Designing a minibinder against caffeoyl-CoA O-methyltransferase

The target is caffeoyl-CoA O-methyltransferase from Mesangiospermae.

Target sequence: MMTSPDEAQFFSMLLKLINAKNTMEIGVFTGYSLLATALAIPDDGKILALDITKEHYEKGLPIIQKAGVAHKIDFREGPALPLLDQLIQDVSSTKEKYHGTFDFVFVDADKDNYVNYHKRLIELVKVGGVIGYDNTLWGGSVVAPPDADLDEHFLYLRDFVQELNKALAVDPRIEICQISIADGVTLCRRIG

Starting binder: MSEYAVAFAKEKWQDEDGNWRARAHVVYFDEDGDMFDVEEETLEINDDGTVKVDEDLIVPVVL

A model of the two together, with the target as the first chain:
């Protein structure tokens, strides 16, 4: 649930290397990764932040405000898929406003929707932009704990992570790099 | 209270005495892994590249 120090360091460097200004984050939780992103992007940078509930974000917001970077954040409560569909659909001139405009997208949310997010995010991220999917190397680092609920939850979600990995591997619009930090991060660079 | 911290350096310099300093946002986490505070601090960078952010907390500098 919490972004590790190593992961935060990595993304801070990545954001600076690609000169990211216009970003999105799906899955906010307590807002640590959001704060780290906000500290890394320029003062005029923006983060469109999506979470099904604002409960955890509300706990972290005073801290983000104290750091002086809350002005970069546009938080939206609710299911991400309808919002992503609205950003894509050409029901008004706003389709062109968001289509192919995000420099960077970070996804740390419900694994069973990652393929569905990818279908939308590939149209929203710019050519040359990057999508980072968190927790995507479960099969390579699994030590089954004695907690049966965790084991069942892990096994259930593993199939969806494998489905994502297959979808990314065959997608000719992206280049991928899987990195063994935290529970695995897959970077997708849009090439077409 | 704080189990760990992450220091996000904004600026680094060498002072008049030759000591290396960083100005950083230091994010503090509780025992449950939840962030609970952030402070902007001037820190001394140790010879091994770490900074001391609390009596018991020595961390690497993040950028």
């Amino acid at each position: 649930m919490m972004t590790s120090p190593d992961e935060a360091q990595f993304f801070s460097m990545l954001l600076k290397l690609i000169n990211a200004k216009n970003t999105m984050e799906i899955g906010v939780f307590t807002g640590y990764s959001l704060l780290a992103t906000a500290l890394a992007i320029p003062d005029d940078g923006k983060i469109l932040a999506l979470d099904i509930t604002k409960e955890h974000y509300e706990k972290g917001l005073p801290i983000i405000q104290k750091a002086g970077v809350a002005h970069k954040i546009d938080f939206r409560e609710g299911p991400a898929l309808p919002l992503l569909d609205q950003l894509i659909q050409d029901v008004s001139s706003t389709k062109e406003k968001y289509h192919g405009t995000f420099d960077f997208v970070f996804v740390d949310a419900d694994k069973d929707n990652y393929v569905n997010y990818h279908k939308r995010l590939i149209e929203l991220v710019k050519v040359g932009g990057v999508i980072g999917y968190d927790n995507t190397l479960w099969g390579g680092s699994v030590v089954a704990p004695p907690d049966a609920d965790l084991d069942e939850h892990f096994l259930y979600l593993r199939d969806f992570v494998q489905e994502l990995n297959k979808a990314l591997a065959v997608d000719p619009r992206i280049e991928i790099c899987q990195i063994s930090i935290a529970d695995g991060v897959t970077l997708c660079r849009r090439i077409g | 209270m704080s189990e760990y911290a992450v220091a996000f350096a904004k600026e680094k310099w060498q002072d008049e005495d030759g000591n290396w300093r960083a100005r950083a946002h230091v994010v503090y986490f509780d025992e449950d892994g939840d962030m609970f505070d952030v402070e902007e601090e001037t820190l001394e960078i140790n010879d091994d590249g770490t900074v001391k952010v609390d009596e018991d907390l020595i961390v690497p500098v993040v950028l």

Every structure and binding outcome here was computed, not measured.

1. The V6T+D34W+V38I change was predicted to help binding. Loop residue D34 had only grazed target T30, whereas W34 lay against target F29, T30, H56 and K59. T6 added a hydrogen bond to target Y32, and I38 reached target L35 while losing A67. The broad tryptophan ring plausibly buried more surface, but its contribution was not isolated. This mutant became the parent.

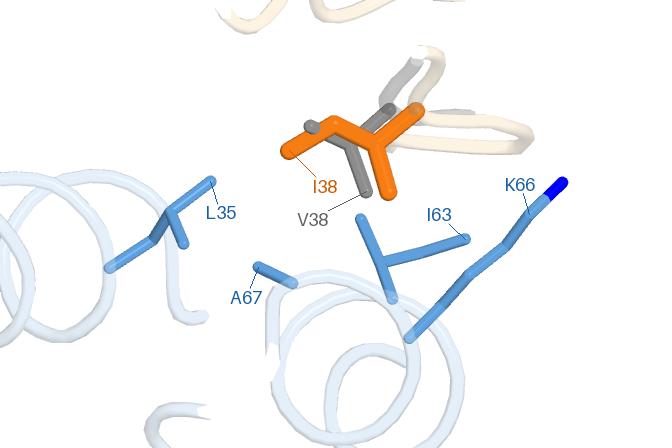
V38I beside target L35, I63, K66 and A67, with the old side chain gray, the new one orange and target residues blue. Throughout, dashed lines are the polar contacts of just the one model drawn; some don't hold up in repeat predictions, and the text doesn't count them.

2. Versus the parent, the H25F+F29M+L63Q mutant was predicted to be the stronger binder. On strand 2, F25 kept the contact with target L39 and added A67, a nonpolar patch that probably suits phenylalanine better than histidine. M29 stayed against target Y32, and terminal Q63 gained backbone hydrogen bonding to target S12 and K16. Although binder D37 lost its salt bridge to target K66, all three substitutions were carried forward.

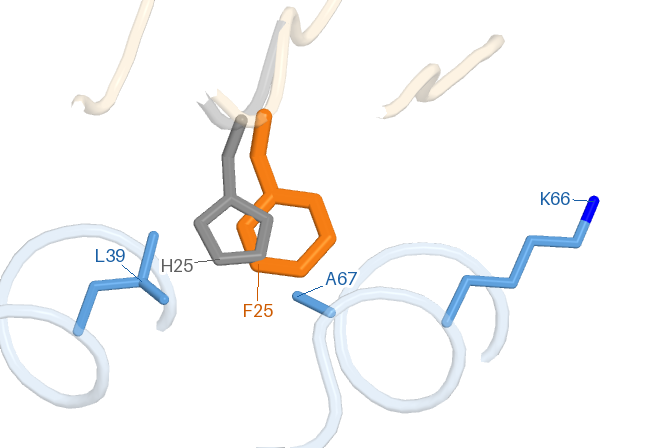
H25F with target L39, K66 and A67.

3. Once Y28F+V51A was made, the binder was expected to grip the target more tightly than the parent did. Neither strand position touched the target steadily, before or after, and binder V61 lost a backbone hydrogen bond to target Q9. The contacts did not explain the gain, which may have arisen within the binder's fold. This mutant became the parent.

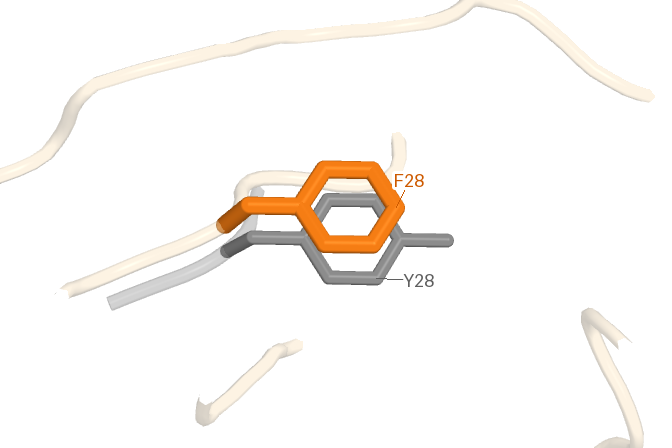
Y28F, with no target residue near enough to draw.

4. The binder with V27M+W34R underperformed the parent in the prediction. M27 kept target L35 and added Y32. R34, however, gave up the tryptophan's packing and put a positive charge near target K59. Lost burial and repulsion probably outweighed the added contact, and the parent was kept.

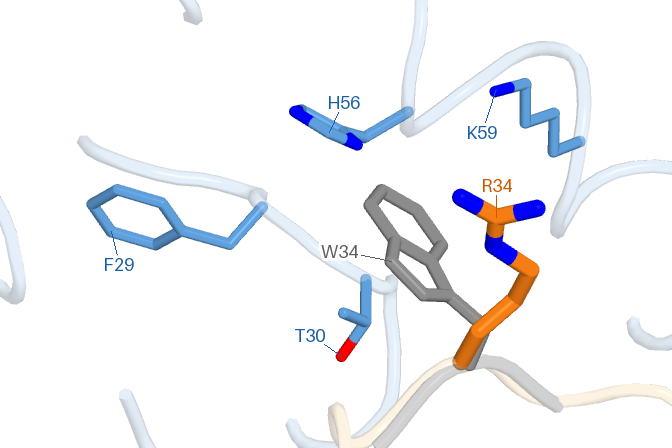
W34R with target F29, T30, H56 and K59.

5. The K12V+E41R+T42D change was predicted to hurt binding. None of these strand positions made steady contact with the target in either design, yet the binder shifted, and its T6 and F8 no longer packed against target Y32. Altered charges or strand preferences may have acted indirectly. The mutant was dropped.

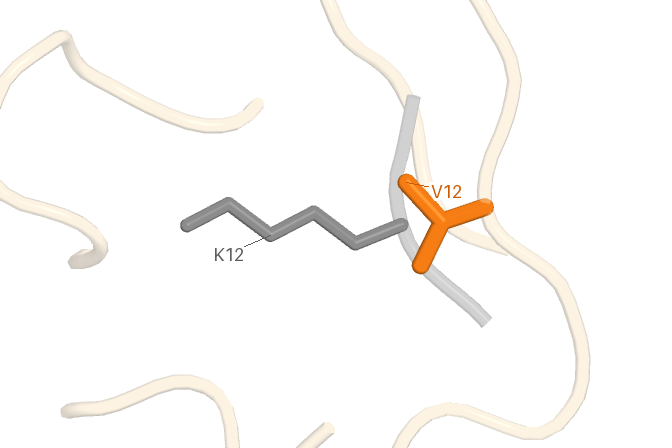
K12V, with no target residue close enough to show.

6. Versus the parent, the S2P+E3V+Y4S mutant was predicted to be about as good a binder. These N-terminal positions had no lasting contact with the target before or after, which probably explained their tolerance of such different side chains. The parent stayed.

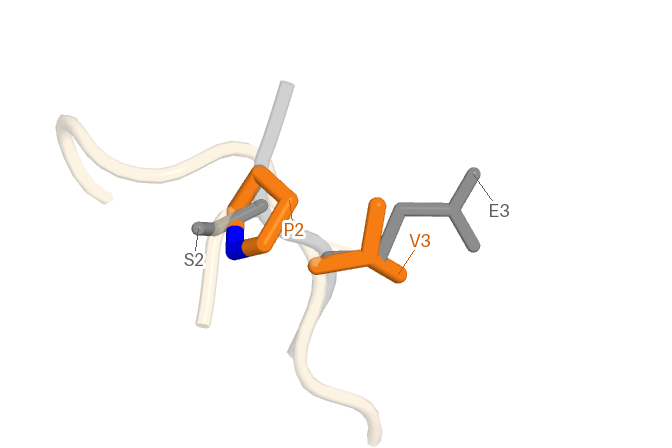
S2P and E3V, with no target residues in drawing range.

7. Once V27A+M35A+D37E was made, the binder was expected to grip far more loosely than the parent. In the parent, V27 touched target L35, and loop residue M35 nestled among target G31, Y32, L35, G60 and I63, while D37 hardly reached the target. The mutant could not be placed reliably, so its contacts were unknown. The two alanines probably removed much of the central hydrophobic packing. It was discarded.

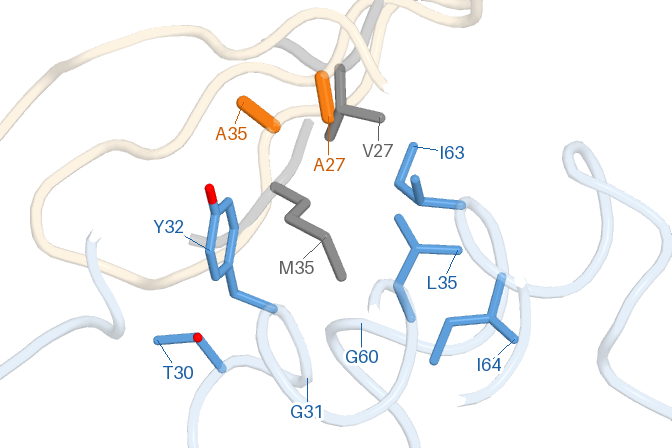
M35A and V27A laid onto the parent's pose, with target residues including G31, Y32, L35, G60 and I63.

8. The binder with F8N+F25I+F36R fell short of the parent in predicted binding. N8 hydrogen-bonded to the backbone of target P5 but abandoned the phenylalanine's contacts with target Y32, A36 and L39. I25 only brushed target L39, and position 36 remained marginal. A new hydrogen bond apparently could not repay the loss of two rings from a nonpolar surface. The parent was retained.

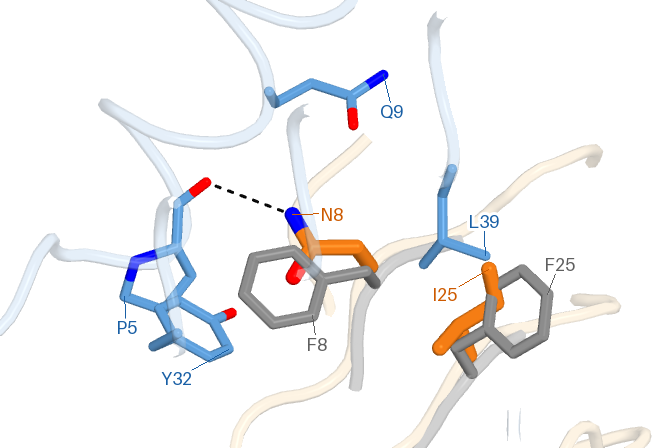
F8N and F25I with target P5, Q9, Y32 and L39, the old binder laid onto the new pose.

9. The F25M+G33R+M35F change was predicted to hurt binding severely. M25 kept target A67 but lost L39, and R33 merely skimmed the target. F35 touched the same residues as the methionine had, so contacts alone hardly explained so large a drop. A rigid ring may have fitted poorly, or the loop may have needed its glycine. Nothing was carried forward.

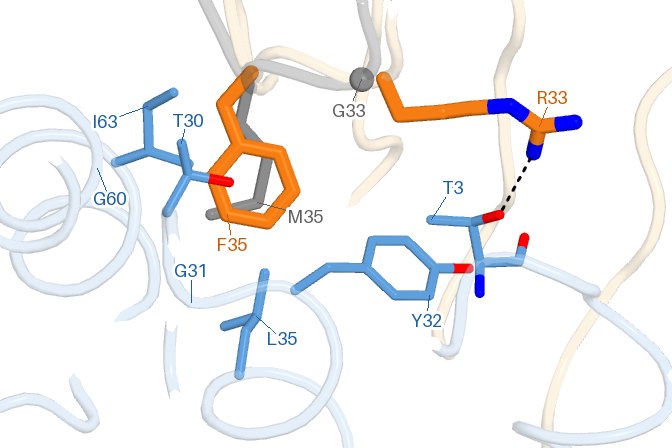
M35F and G33R with target residues including T30, G31, Y32, L35, G60 and I63.

10. Versus the parent, the F8L+I38F+P60Y mutant was predicted to be much the weaker binder. L8 kept the phenylalanine's partners and added target L35, which binder V27 lost. F38, on strand 3, lost target A67, while Y60, on strand 5, added target Q9. These modest exchanges left the size of the loss unexplained; touching more residues need not mean fitting better. The parent stood.

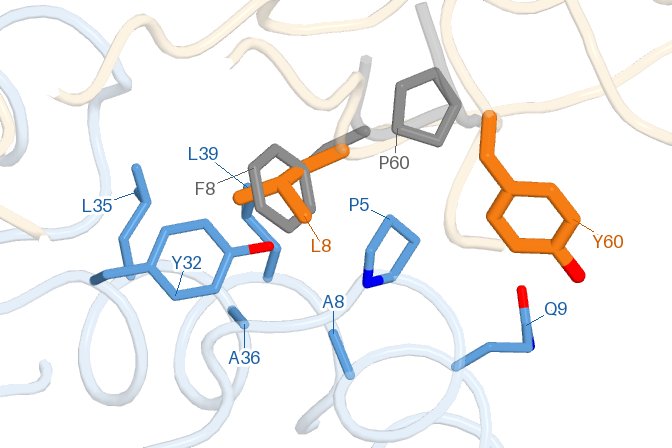
F8L and P60Y with target P5, A8, Q9, Y32, L35, A36 and L39.

11. Once F8Y+V62Y+Q63Y was made, the modelled grip was far looser than the parent's. Y8 preserved the ring's packing and added a hydrogen bond to target Y32. Near the C-terminus, however, Y62 lost target A8, Y63 lost the backbone hydrogen bonds to target Q9 and S12, and binder P60 left target P5. Bulky rings may have unsettled this edge, though the hydroxyl at position 8 could also have carried a cost. The mutant was set aside.

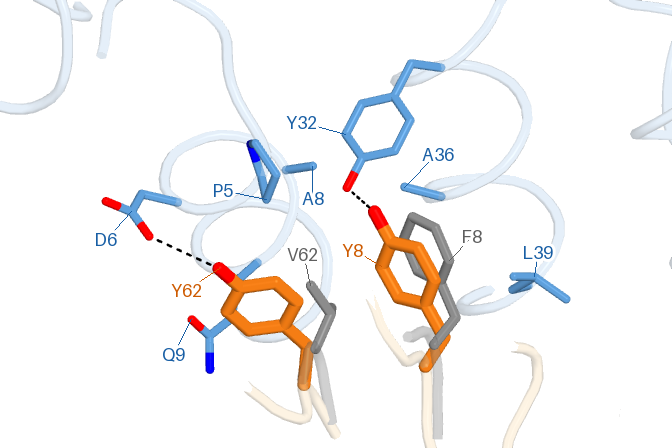
F8Y and V62Y with target residues including P5, A8, Q9, Y32, A36 and L39.

12. The binder with D32I+F36N+D37S was predicted to underperform the parent. All three positions lay at the fringe of the interface before and after, and binder G33 and M35 even gained backbone hydrogen bonds to target T30. The contacts offered no explanation, though these residues may help shape the loop carrying W34 and M35. The parent was kept.

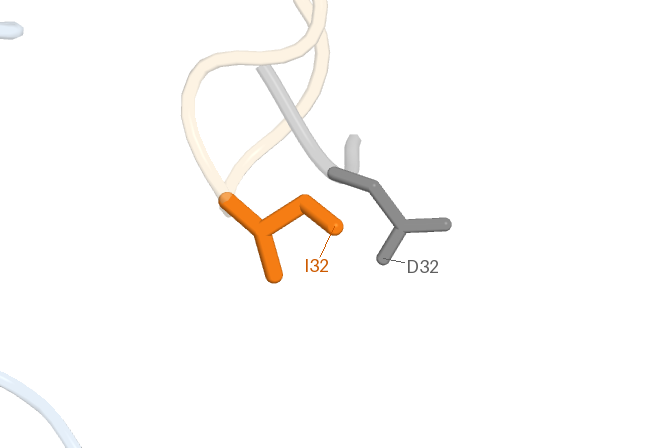
D32I, with no target residue near enough to draw.

13. The M35H+F36Y+P60L change was predicted to hurt binding badly. No dependable binding pose emerged, so new contacts could not be read. Polar histidine replaced methionine in a largely nonpolar site, and leucine replaced the proline that had rested on target P5. Position 35 was a natural suspect, since alanine and phenylalanine there had also accompanied large losses, though never as single substitutions. The mutant was dropped.

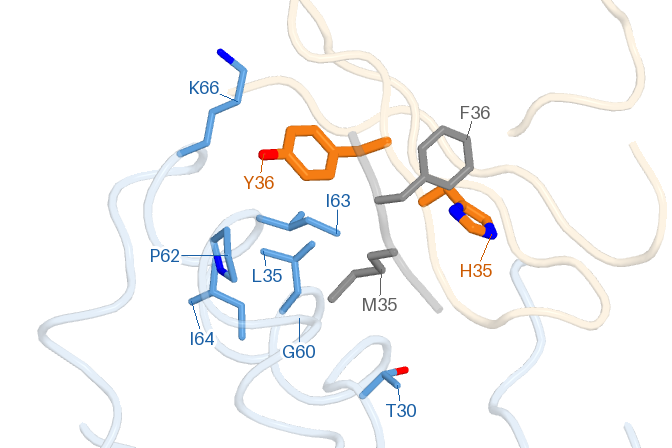
M35H and F36Y with target residues including T30, L35, G60, I63 and K66.

14. Versus the parent, the F8Y+D32E+W34N mutant was probably the weaker binder, by prediction. Y8 again hydrogen-bonded to target Y32, and E32 stayed peripheral. The smaller N34 held target F29 and T30 but no longer reached H56 or K59. As with arginine, reduced packing at position 34 was a plausible cause, although both Y8 mutants had now fared poorly. The parent remained.

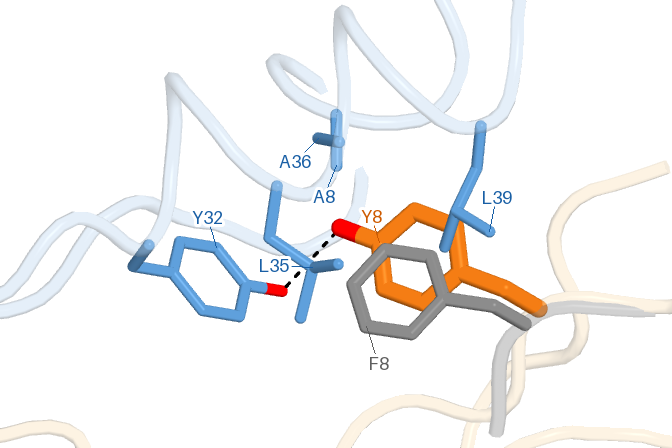
F8Y with target A8, Y32, L35, A36 and L39.

15. Once T6M+F25D+W34V was made, the binder was expected to hold the target more loosely than the parent did. M6 added packing against target P5 and A8 but lost the hydrogen bond to Y32. D25 brought a charge to the nonpolar patch and scarcely touched target L39, while V34 retained only target K59. Losing both aromatic contacts probably outweighed the gain, and the mutant was not kept.

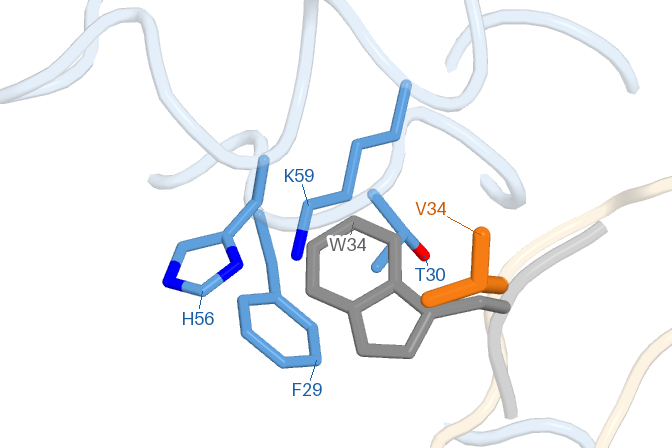
W34V with target F29, T30, H56 and K59.

The best design overall was mutant 3, carrying V6T+H25F+Y28F+F29M+D34W+V38I+V51A+L63Q. It was predicted to bind far better than the starting design, with a confidently modelled interface.

Final binder: MSEYATAFAKEKWQDEDGNWRARAFVVFMDEDGWMFDIEEETLEINDDGTAKVDEDLIVPVVQ

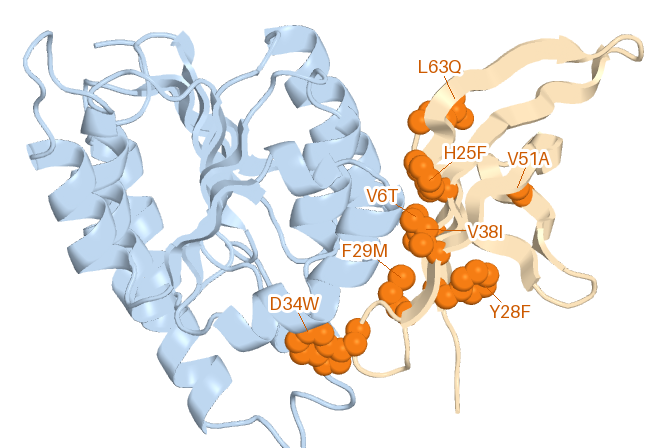
The final complex, with the target pale blue, the binder pale orange and side chains that differ from the start as orange spheres.

The predictions favored a mainly hydrophobic binder face, though substitutions always came in groups, so preferences at single positions remain inferences. In the loop, they favored a flexible methionine at 35, against target G31, Y32, L35, G60 and I63, and a broad tryptophan at 34, spanning target F29, T30, H56 and K59. On the strands, they favored phenylalanine at 8, over target Y32, A36 and L39, and at 25, over target L39 and A67. Binder V27, M29 and I38 supplied further nonpolar packing, and T6 offered a hydroxyl to target Y32. At the edge, compact P60 and V62 and the backbone hydrogen bonds of Q63 engaged the target helix running from P5 to S12.

The predictions argued against replacing M35, shrinking W34 or putting a positive charge near target K59, exchanging the phenylalanines at 8 and 25, and crowding the C-terminus with rings. Extra hydrogen bonds or a salt bridge to target K66 did not rescue mutants that lost packing. Binder positions 2 to 4 appeared tolerant, but other residues away from the interface could still raise or lower predicted binding.